An arginine stands out on the target, a lipoprotein from Gammaproteobacteria, placing a positive charge beside a stretch of strands lined with valines, serines and threonines. A 92-residue helical minibinder is modelled against this surface.

Target sequence: MKNNLKFLLLLLMTSAVQANSVNGVPSFAVECPGKILVQADQDGPVMINGKEAETKAINDRRFEAKSSGITLSIVLADDDSVVVSSTGKAPNGVCQSVDD

Starting binder sequence: ESINIAEALMTAITEMFAAKIISDKQVEKLIEEMAKNPELENIDDPEEAKKKIFDIFMKALKKVKDVDEEKVKKAFKEILEEVVAEMAEENN

A model of the two together, with the target as the first chain:
């Protein structure tokens, strides 16, 4: 009974070892031209249509994410807004923020 | 190794839009006009790449209404220098 709760808590603590992170990536969700959904949690890798993209910090305000021939440029503006654009096999364009 | 012209153009436009130097309407027009160019090959020499990118951008900018061309031109030159330098490091 009580031992099962302690065991569960230990399992939760150990399962986080393989989480990928990219320091400074902002939290955002956008839709890019061609109905491509792009999202990230804070410090997380960028997800393109639910698939983890190869994400790099170019500097503390610019990030790049690549998957399936699509390249995303992610810019953190001075007012903390996030601007994302797409190139490659996706139509070139600035992505539109998805309102929660 | 080489500089992808389309990535550099879009990155620089994204930075100018993020800095509020150009509006979303102006961005849409710029992308529309730049898309009329044929696909450009990657360029190995960063200085040659900057010249090509600048030429493409300025041709598109002349088609954009209600823009301070000199302000945008100056900002684009500064941003492009940074973007191409970062892309050159990234590819090395």
């Amino acid at each position: 009974m009580k031992n099962n709760l302690k065991f569960l808590l230990l399992l939760l603590m150990t399962s986080a070892v393989q989480a990928n992170s990219v320091n400074g990536v902002p939290s955002f969700a956008v839709e890019c031209p061609g109905k491509i959904l792009v999202q990230a949690d804070q410090d997380g890798p960028v997800m393109i249509n639910g698939k983890e993209a190869e994400t790099k910090a170019i500097n503390d305000r610019r990030f790049e994410a690549k998957s399936s021939g699509i390249t995303l440029s992610i810019v953190l503006a001075d007012d903390d807004s996030v601007v994302v654009s797409s190139t490659g096999k996706a139509p070139n364009g600035v992505c539109q923020s998805v309102d929660d | 190794e080489s500089i992808n012209i389309a990535e550099a153009l879009m990155t620089a436009i994204t930075e100018m839009f993020a800095a509020k130097i150009i509006s979303d309407k102006q961005v849409e027009k710029l992308i529309e006009e730049m898309a009329k160019n044929p696909e450009l090959e990657n360029i190995d020499d960063p200085e040659e790449a900057k010249k090509k990118i600048f030429d493409i951008f300025m041709k598109a900018l002349k088609k954009v209404k209600d823009v301070d061309e000199e302000k945008v031109k100056k900002a684009f030159k500064e941003i492009l220098e940074e973007v191409v330098a970062e892309m050159a490091e990234e590819n090395n």

Every structure and every effect on binding described here is computed, and none is measured.

The arginine is the target's R62, which forms salt bridges with the starting binder's E15 and E86. The binder's first helix lies across the strands, its second meets the target loop N92 to V94, and its fourth reaches target I58 and N59. Each step makes substitutions in the running best, initially the starting design, and is compared with it.

## Step 1: Positions 7 and 20

What happens when the binder receives E7->D and K20->M together?

The pair is predicted to diminish binding sharply. E7, in the first helix, rests against target T71 and hydrogen-bonds to it, while the loop residue K20 forms a salt bridge with target D79. The variant cannot be placed reliably on the target. A shorter aspartate may fall short of T71, and methionine cannot form a salt bridge, but the two effects cannot be separated. Neither substitution is kept.

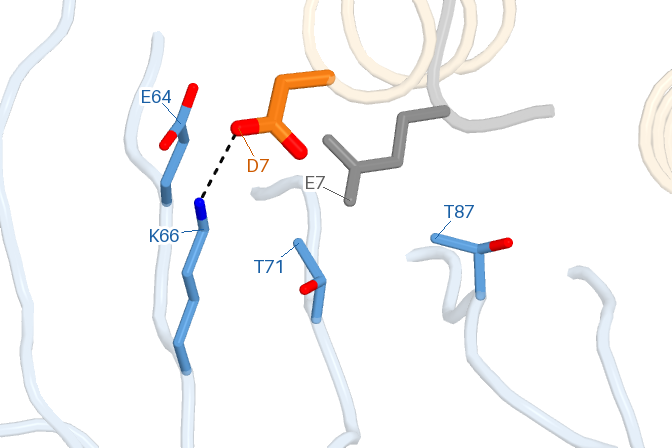
Binder E7->D is shown near target E64, K66, T71 and T87, with the old side chain gray, the new one orange and target residues blue. Throughout, dashed lines are the polar contacts of just the one model drawn; the text goes by what most predictions agree on, which may be fewer bonds.

## Step 2: Position 14

How does the binder fare with T14->Q in its first helix?

This substitution is expected to reduce affinity greatly. T14 sits against target V75, V83 and S85 and hydrogen-bonds to S85. With glutamine, no dependable bound arrangement emerges. The longer side chain probably lacks room where the helix lies close to the strands, so T14 stays.

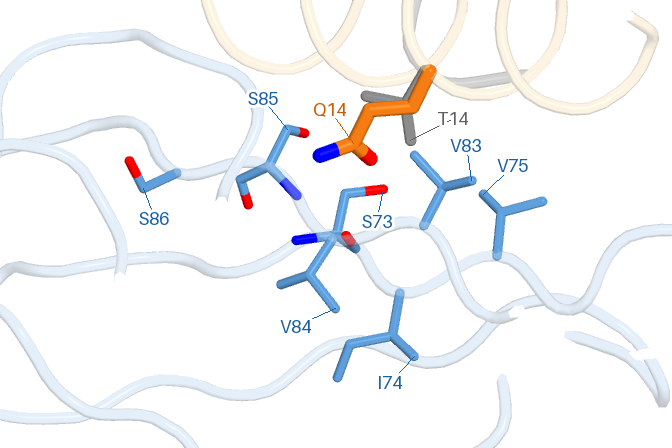
Binder T14->Q, laid onto the earlier design's pose, appears among target residues including V75, V83 and S85.

## Step 3: Position 24

What does D24->M, in the binder's second helix, do?

It is predicted to boost binding. The aspartate has no lasting contact with the target, whereas methionine reaches target V94. A flexible, nonpolar side chain suits a valine, and the gain plausibly comes from covering more of it. The variant with M24 becomes the running best.

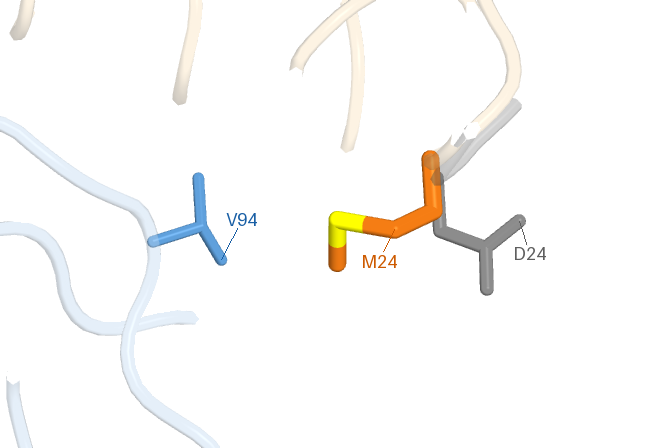
Binder D24->M is shown beside target V94.

## Step 4: Positions 10 and 15

What follows from combining M10->S and E15->N in the binder's first helix?

Affinity is expected to be much reduced. M10 lies against target T87, N92 and G93, and E15 both touches target R62 and pairs with its charge. The variant's placement is uncertain. Serine gives up most of methionine's bulk and asparagine lacks glutamate's charge, so either loss could contribute. The running best is unchanged.

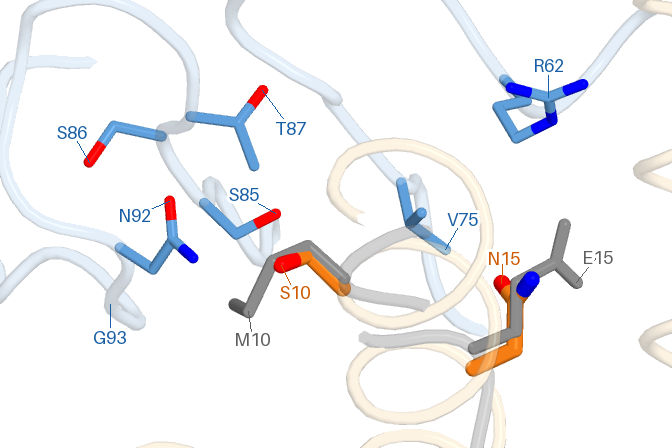
Binder M10->S and E15->N, laid onto the earlier design's pose, appear with target residues including R62, T87, N92 and G93.

## Step 5: Position 10

How does the binder respond to M10->N alone?

Predicted binding is severely diminished. The complex again has no trustworthy arrangement, and here a single substitution is responsible. Asparagine is shorter and more polar than methionine, and presumably cannot fill the space against target T87, N92 and G93. M10 is retained.

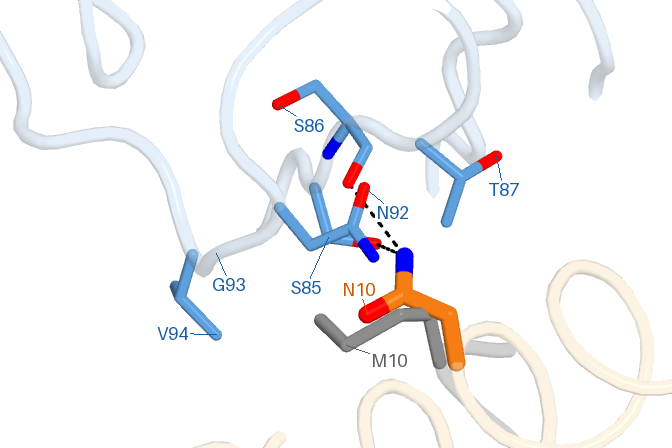
Binder M10->N is shown with target S85 to T87 and N92 to V94.

## Step 6: Positions 17 and 31

What comes of pairing F17->L in the binder's first helix with I31->E in its second?

Together they are expected to enhance affinity. In the running best, F17 touches target V83, while leucine touches both V83 and V94. I31 lies against target N92, whereas glutamate rests on G93 and hydrogen-bonds to the backbone of V94. Elsewhere, binder V27 gains contact with V94, binder E7 loses a salt bridge to target K66, and binder T14 loses its packing against target S85.

A closer fit around V94 may outweigh those losses, though neither substitution can be credited alone. Both join M24 in the running best.

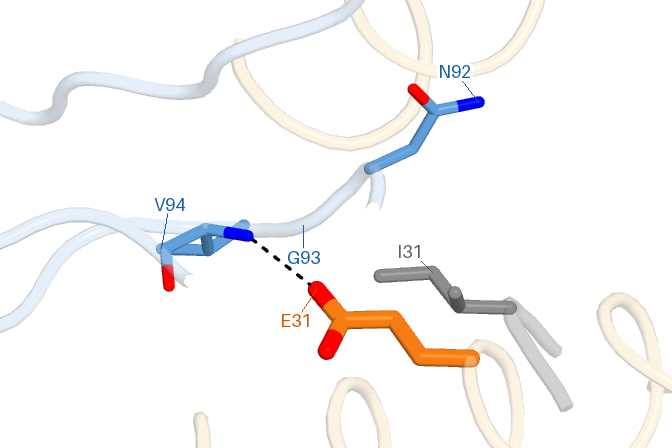
Binder I31->E is shown beside target N92, G93 and V94.

## Step 7: Position 54

Does F54->Y, in the binder's third helix, make a difference?

Binding is predicted to stay about the same. Neither ring makes steady contact with the target, so the added hydroxyl has no apparent partner there. The running best keeps F54.

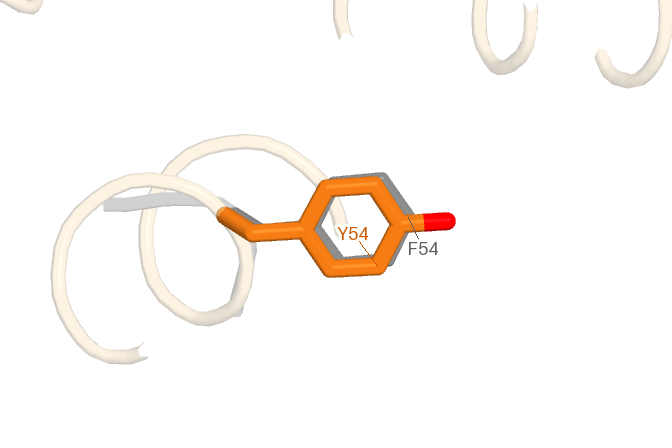
Binder F54->Y is shown, with no target residue close enough to draw.

## Step 8: Positions 45 and 54

What if F54->Y is accompanied by D45->N in a binder loop?

The expected affinity is essentially unchanged. Both positions remain off the interface, which probably explains why removing a charge and adding a hydroxyl matter so little. Neither is carried forward.

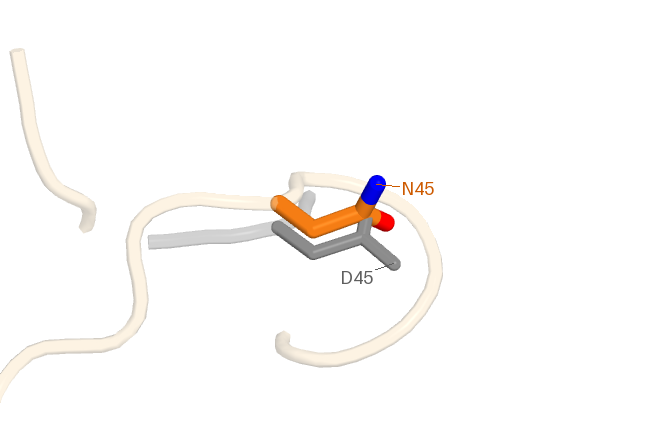
Binder D45->N is shown, with no target residue within drawing range.

## Step 9: Positions 10 and 27

How do M10->S and V27->W, in the binder's first and second helices, perform together?

They are predicted to diminish binding greatly. In the running best, M10 covers target T87, N92 and G93, and V27 meets target V94. The variant finds no reliable position. Tryptophan may crowd the loop, but its effect is not isolated, and every variant so far with a small polar residue at position 10 has fared similarly. Both substitutions are dropped.

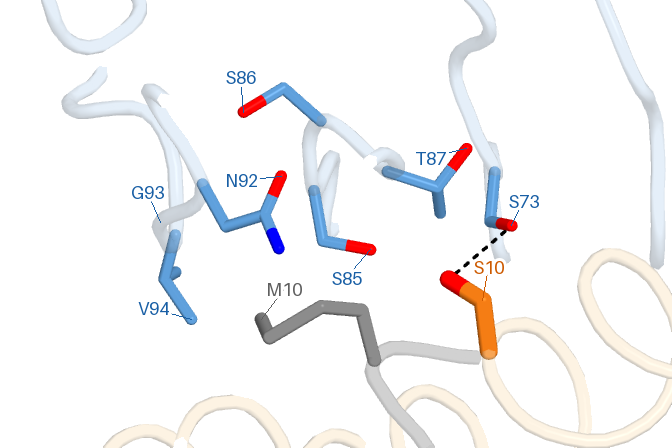
Binder M10->S is shown among target residues including T87, N92, G93 and V94.

## Step 10: Position 90

What is the effect of E90->V in the binder's fourth helix?

It leaves predicted binding about where it was. E90 lies near the like charge of target E64. Valine removes that pairing but only grazes target K56 and I58. Any repulsion relieved seems to matter little, and E90 stays.

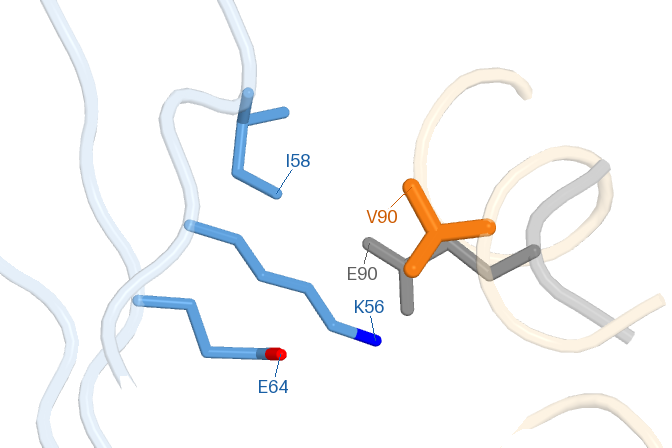
Binder E90->V is shown near target K56, I58 and E64.

## Step 11: Position 1

What does E1->S, at the binder's amino terminus, bring?

The substitution is expected to enhance affinity. Neither glutamate nor serine keeps any steady contact with the target, so the contacts do not explain the result. S1 enters the running best alongside L17, M24 and E31.

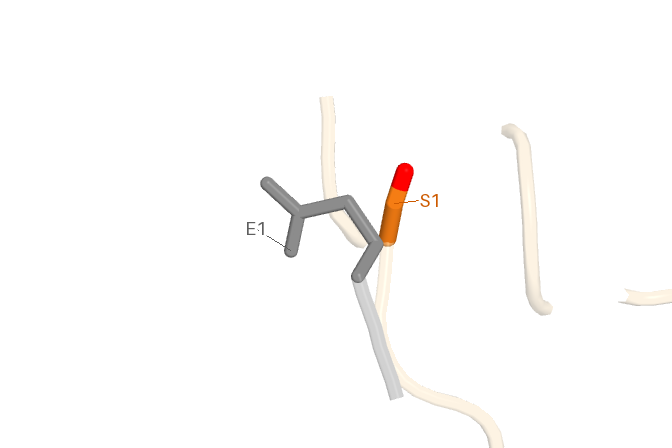
Binder E1->S is shown, with no target residue near enough to include.

## Step 12: Position 10

How does the binder fare with the nonpolar exchange M10->I?

Isoleucine is predicted to diminish binding, though less drastically than asparagine. It still meets target T87 and G93 but no longer reaches N92. Binder E7 also loses its hydrogen bond to target T71, while binder T14 regains packing against target S85. Nonpolar character appears to preserve part of the fit, with methionine's longer, unbranched chain supplying the rest. M10 remains.

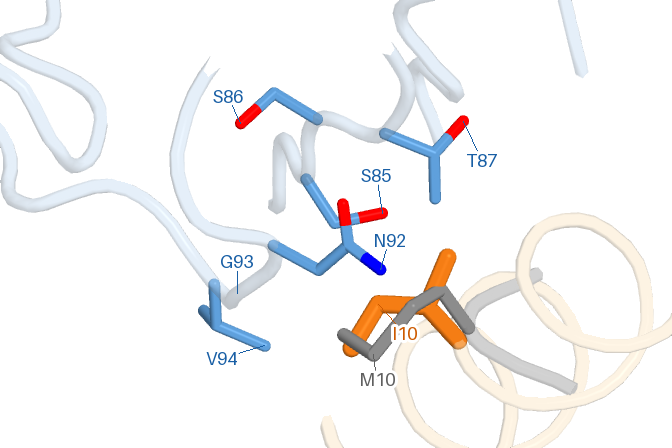
Binder M10->I is shown with target S85 to T87 and N92 to V94.

## Step 13: Position 6

What happens with A6->M in the binder's first helix?

Little change in affinity is expected. Alanine only brushes target T87 and N92, and methionine does no more despite its length. The extra atoms apparently find nothing further to cover, and the running best keeps A6.

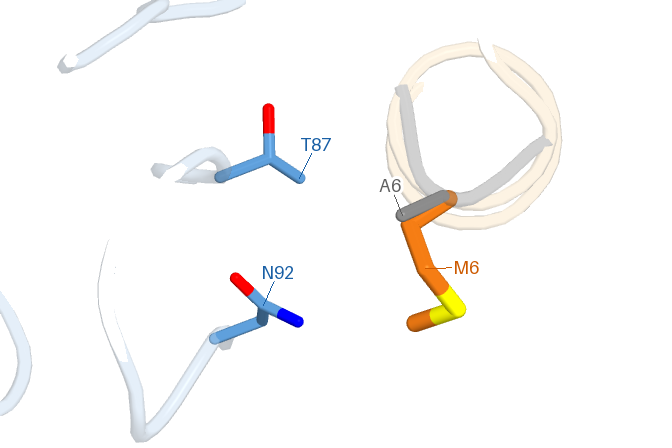
Binder A6->M is shown near target T87 and N92.

## Step 14: Position 90

Where does E90->L leave the binder?

Predicted binding holds roughly level. In the current running best, E90 leans on target I58 while lying near target E64. Leucine keeps the I58 contact and sheds the charge, yet offers no clear advantage, so it is not adopted.

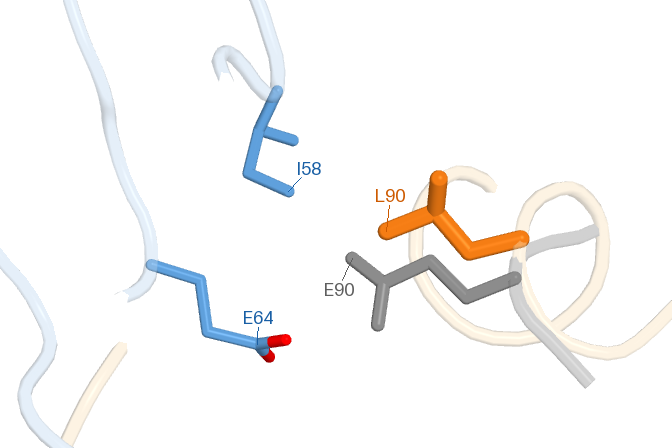
Binder E90->L is shown beside target I58 and E64.

## Step 15: Position 14

What results from T14->V, which swaps a hydroxyl in the binder for a methyl group?

The swap is expected to reduce affinity. Valine fits against target V75, V83 and S85 but cannot make threonine's hydrogen bond to S85. Because the two side chains are so similar in shape, that bond is the likely difference. Taken with the glutamine result, this suggests that the position needs both compactness and a hydrogen-bonding group. T14 is kept.

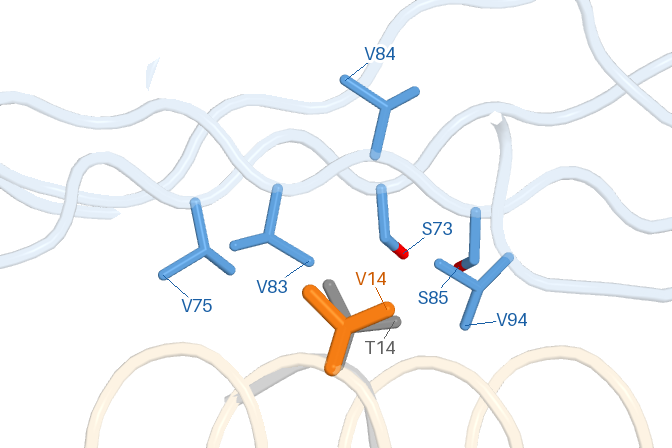
Binder T14->V is shown among target residues including V75, V83 and S85.

## Step 16: Position 90

How does the binder respond to E90->H?

Binding is predicted to be much the same. Histidine rests on target I58 as glutamate does, without a negative charge near target E64. As with valine and leucine, the position appears tolerant. The running best stays as it is.

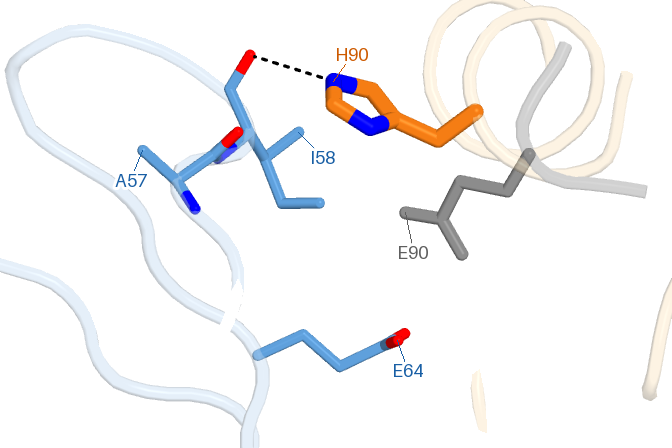
Binder E90->H is shown near target A57, I58 and E64.

## What the target wants from a binder

The best design overall is the one from step 11, carrying E1->S, F17->L, D24->M and I31->E. Together these are predicted to boost binding greatly over the start, and the interface is modelled with confidence.

Final binder sequence: SSINIAEALMTAITEMLAAKIISMKQVEKLEEEMAKNPELENIDDPEEAKKKIFDIFMKALKKVKDVDEEKVKKAFKEILEEVVAEMAEENN

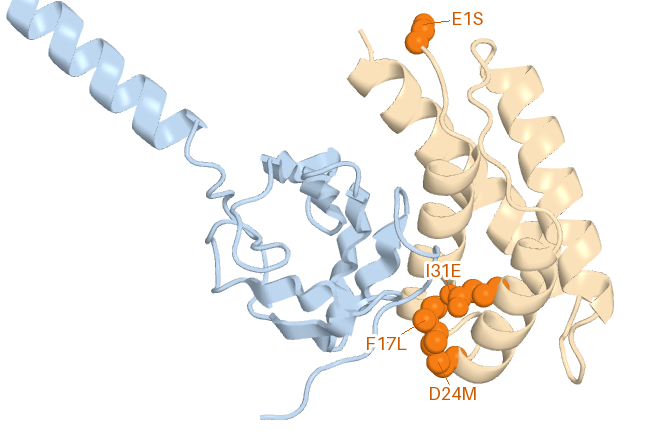
The whole final complex is shown with the target pale blue, the binder pale orange and the side chains that differ from the start as orange spheres.

The predictions favor a first helix that closely matches the target's strands. At binder position 10 they prefer a long, flexible, nonpolar methionine spanning target T87, N92 and G93. At position 14 they prefer a compact threonine that touches target V75 and V83 while hydrogen-bonding to S85. Around target V94, the favored design gathers the nonpolar L17, M24 and V27, with E31 bonding to the backbone, although L17 and E31 are supported only as a pair.

Polar contacts surround this center: binder E15 and E86 pair with target R62, binder K20 pairs with target D79, and binder E7 and T11 hydrogen-bond to target T71 and S73 respectively. None is tested alone, but the variants that alter E7, E15 or K20 all fare far worse.

The predictions argue against small polar residues or isoleucine at binder position 10, and against glutamine or valine at position 14. The substitutions tried at positions 6, 45, 54 and 90 make little difference, while serine at position 1 is favored for reasons the contacts do not reveal.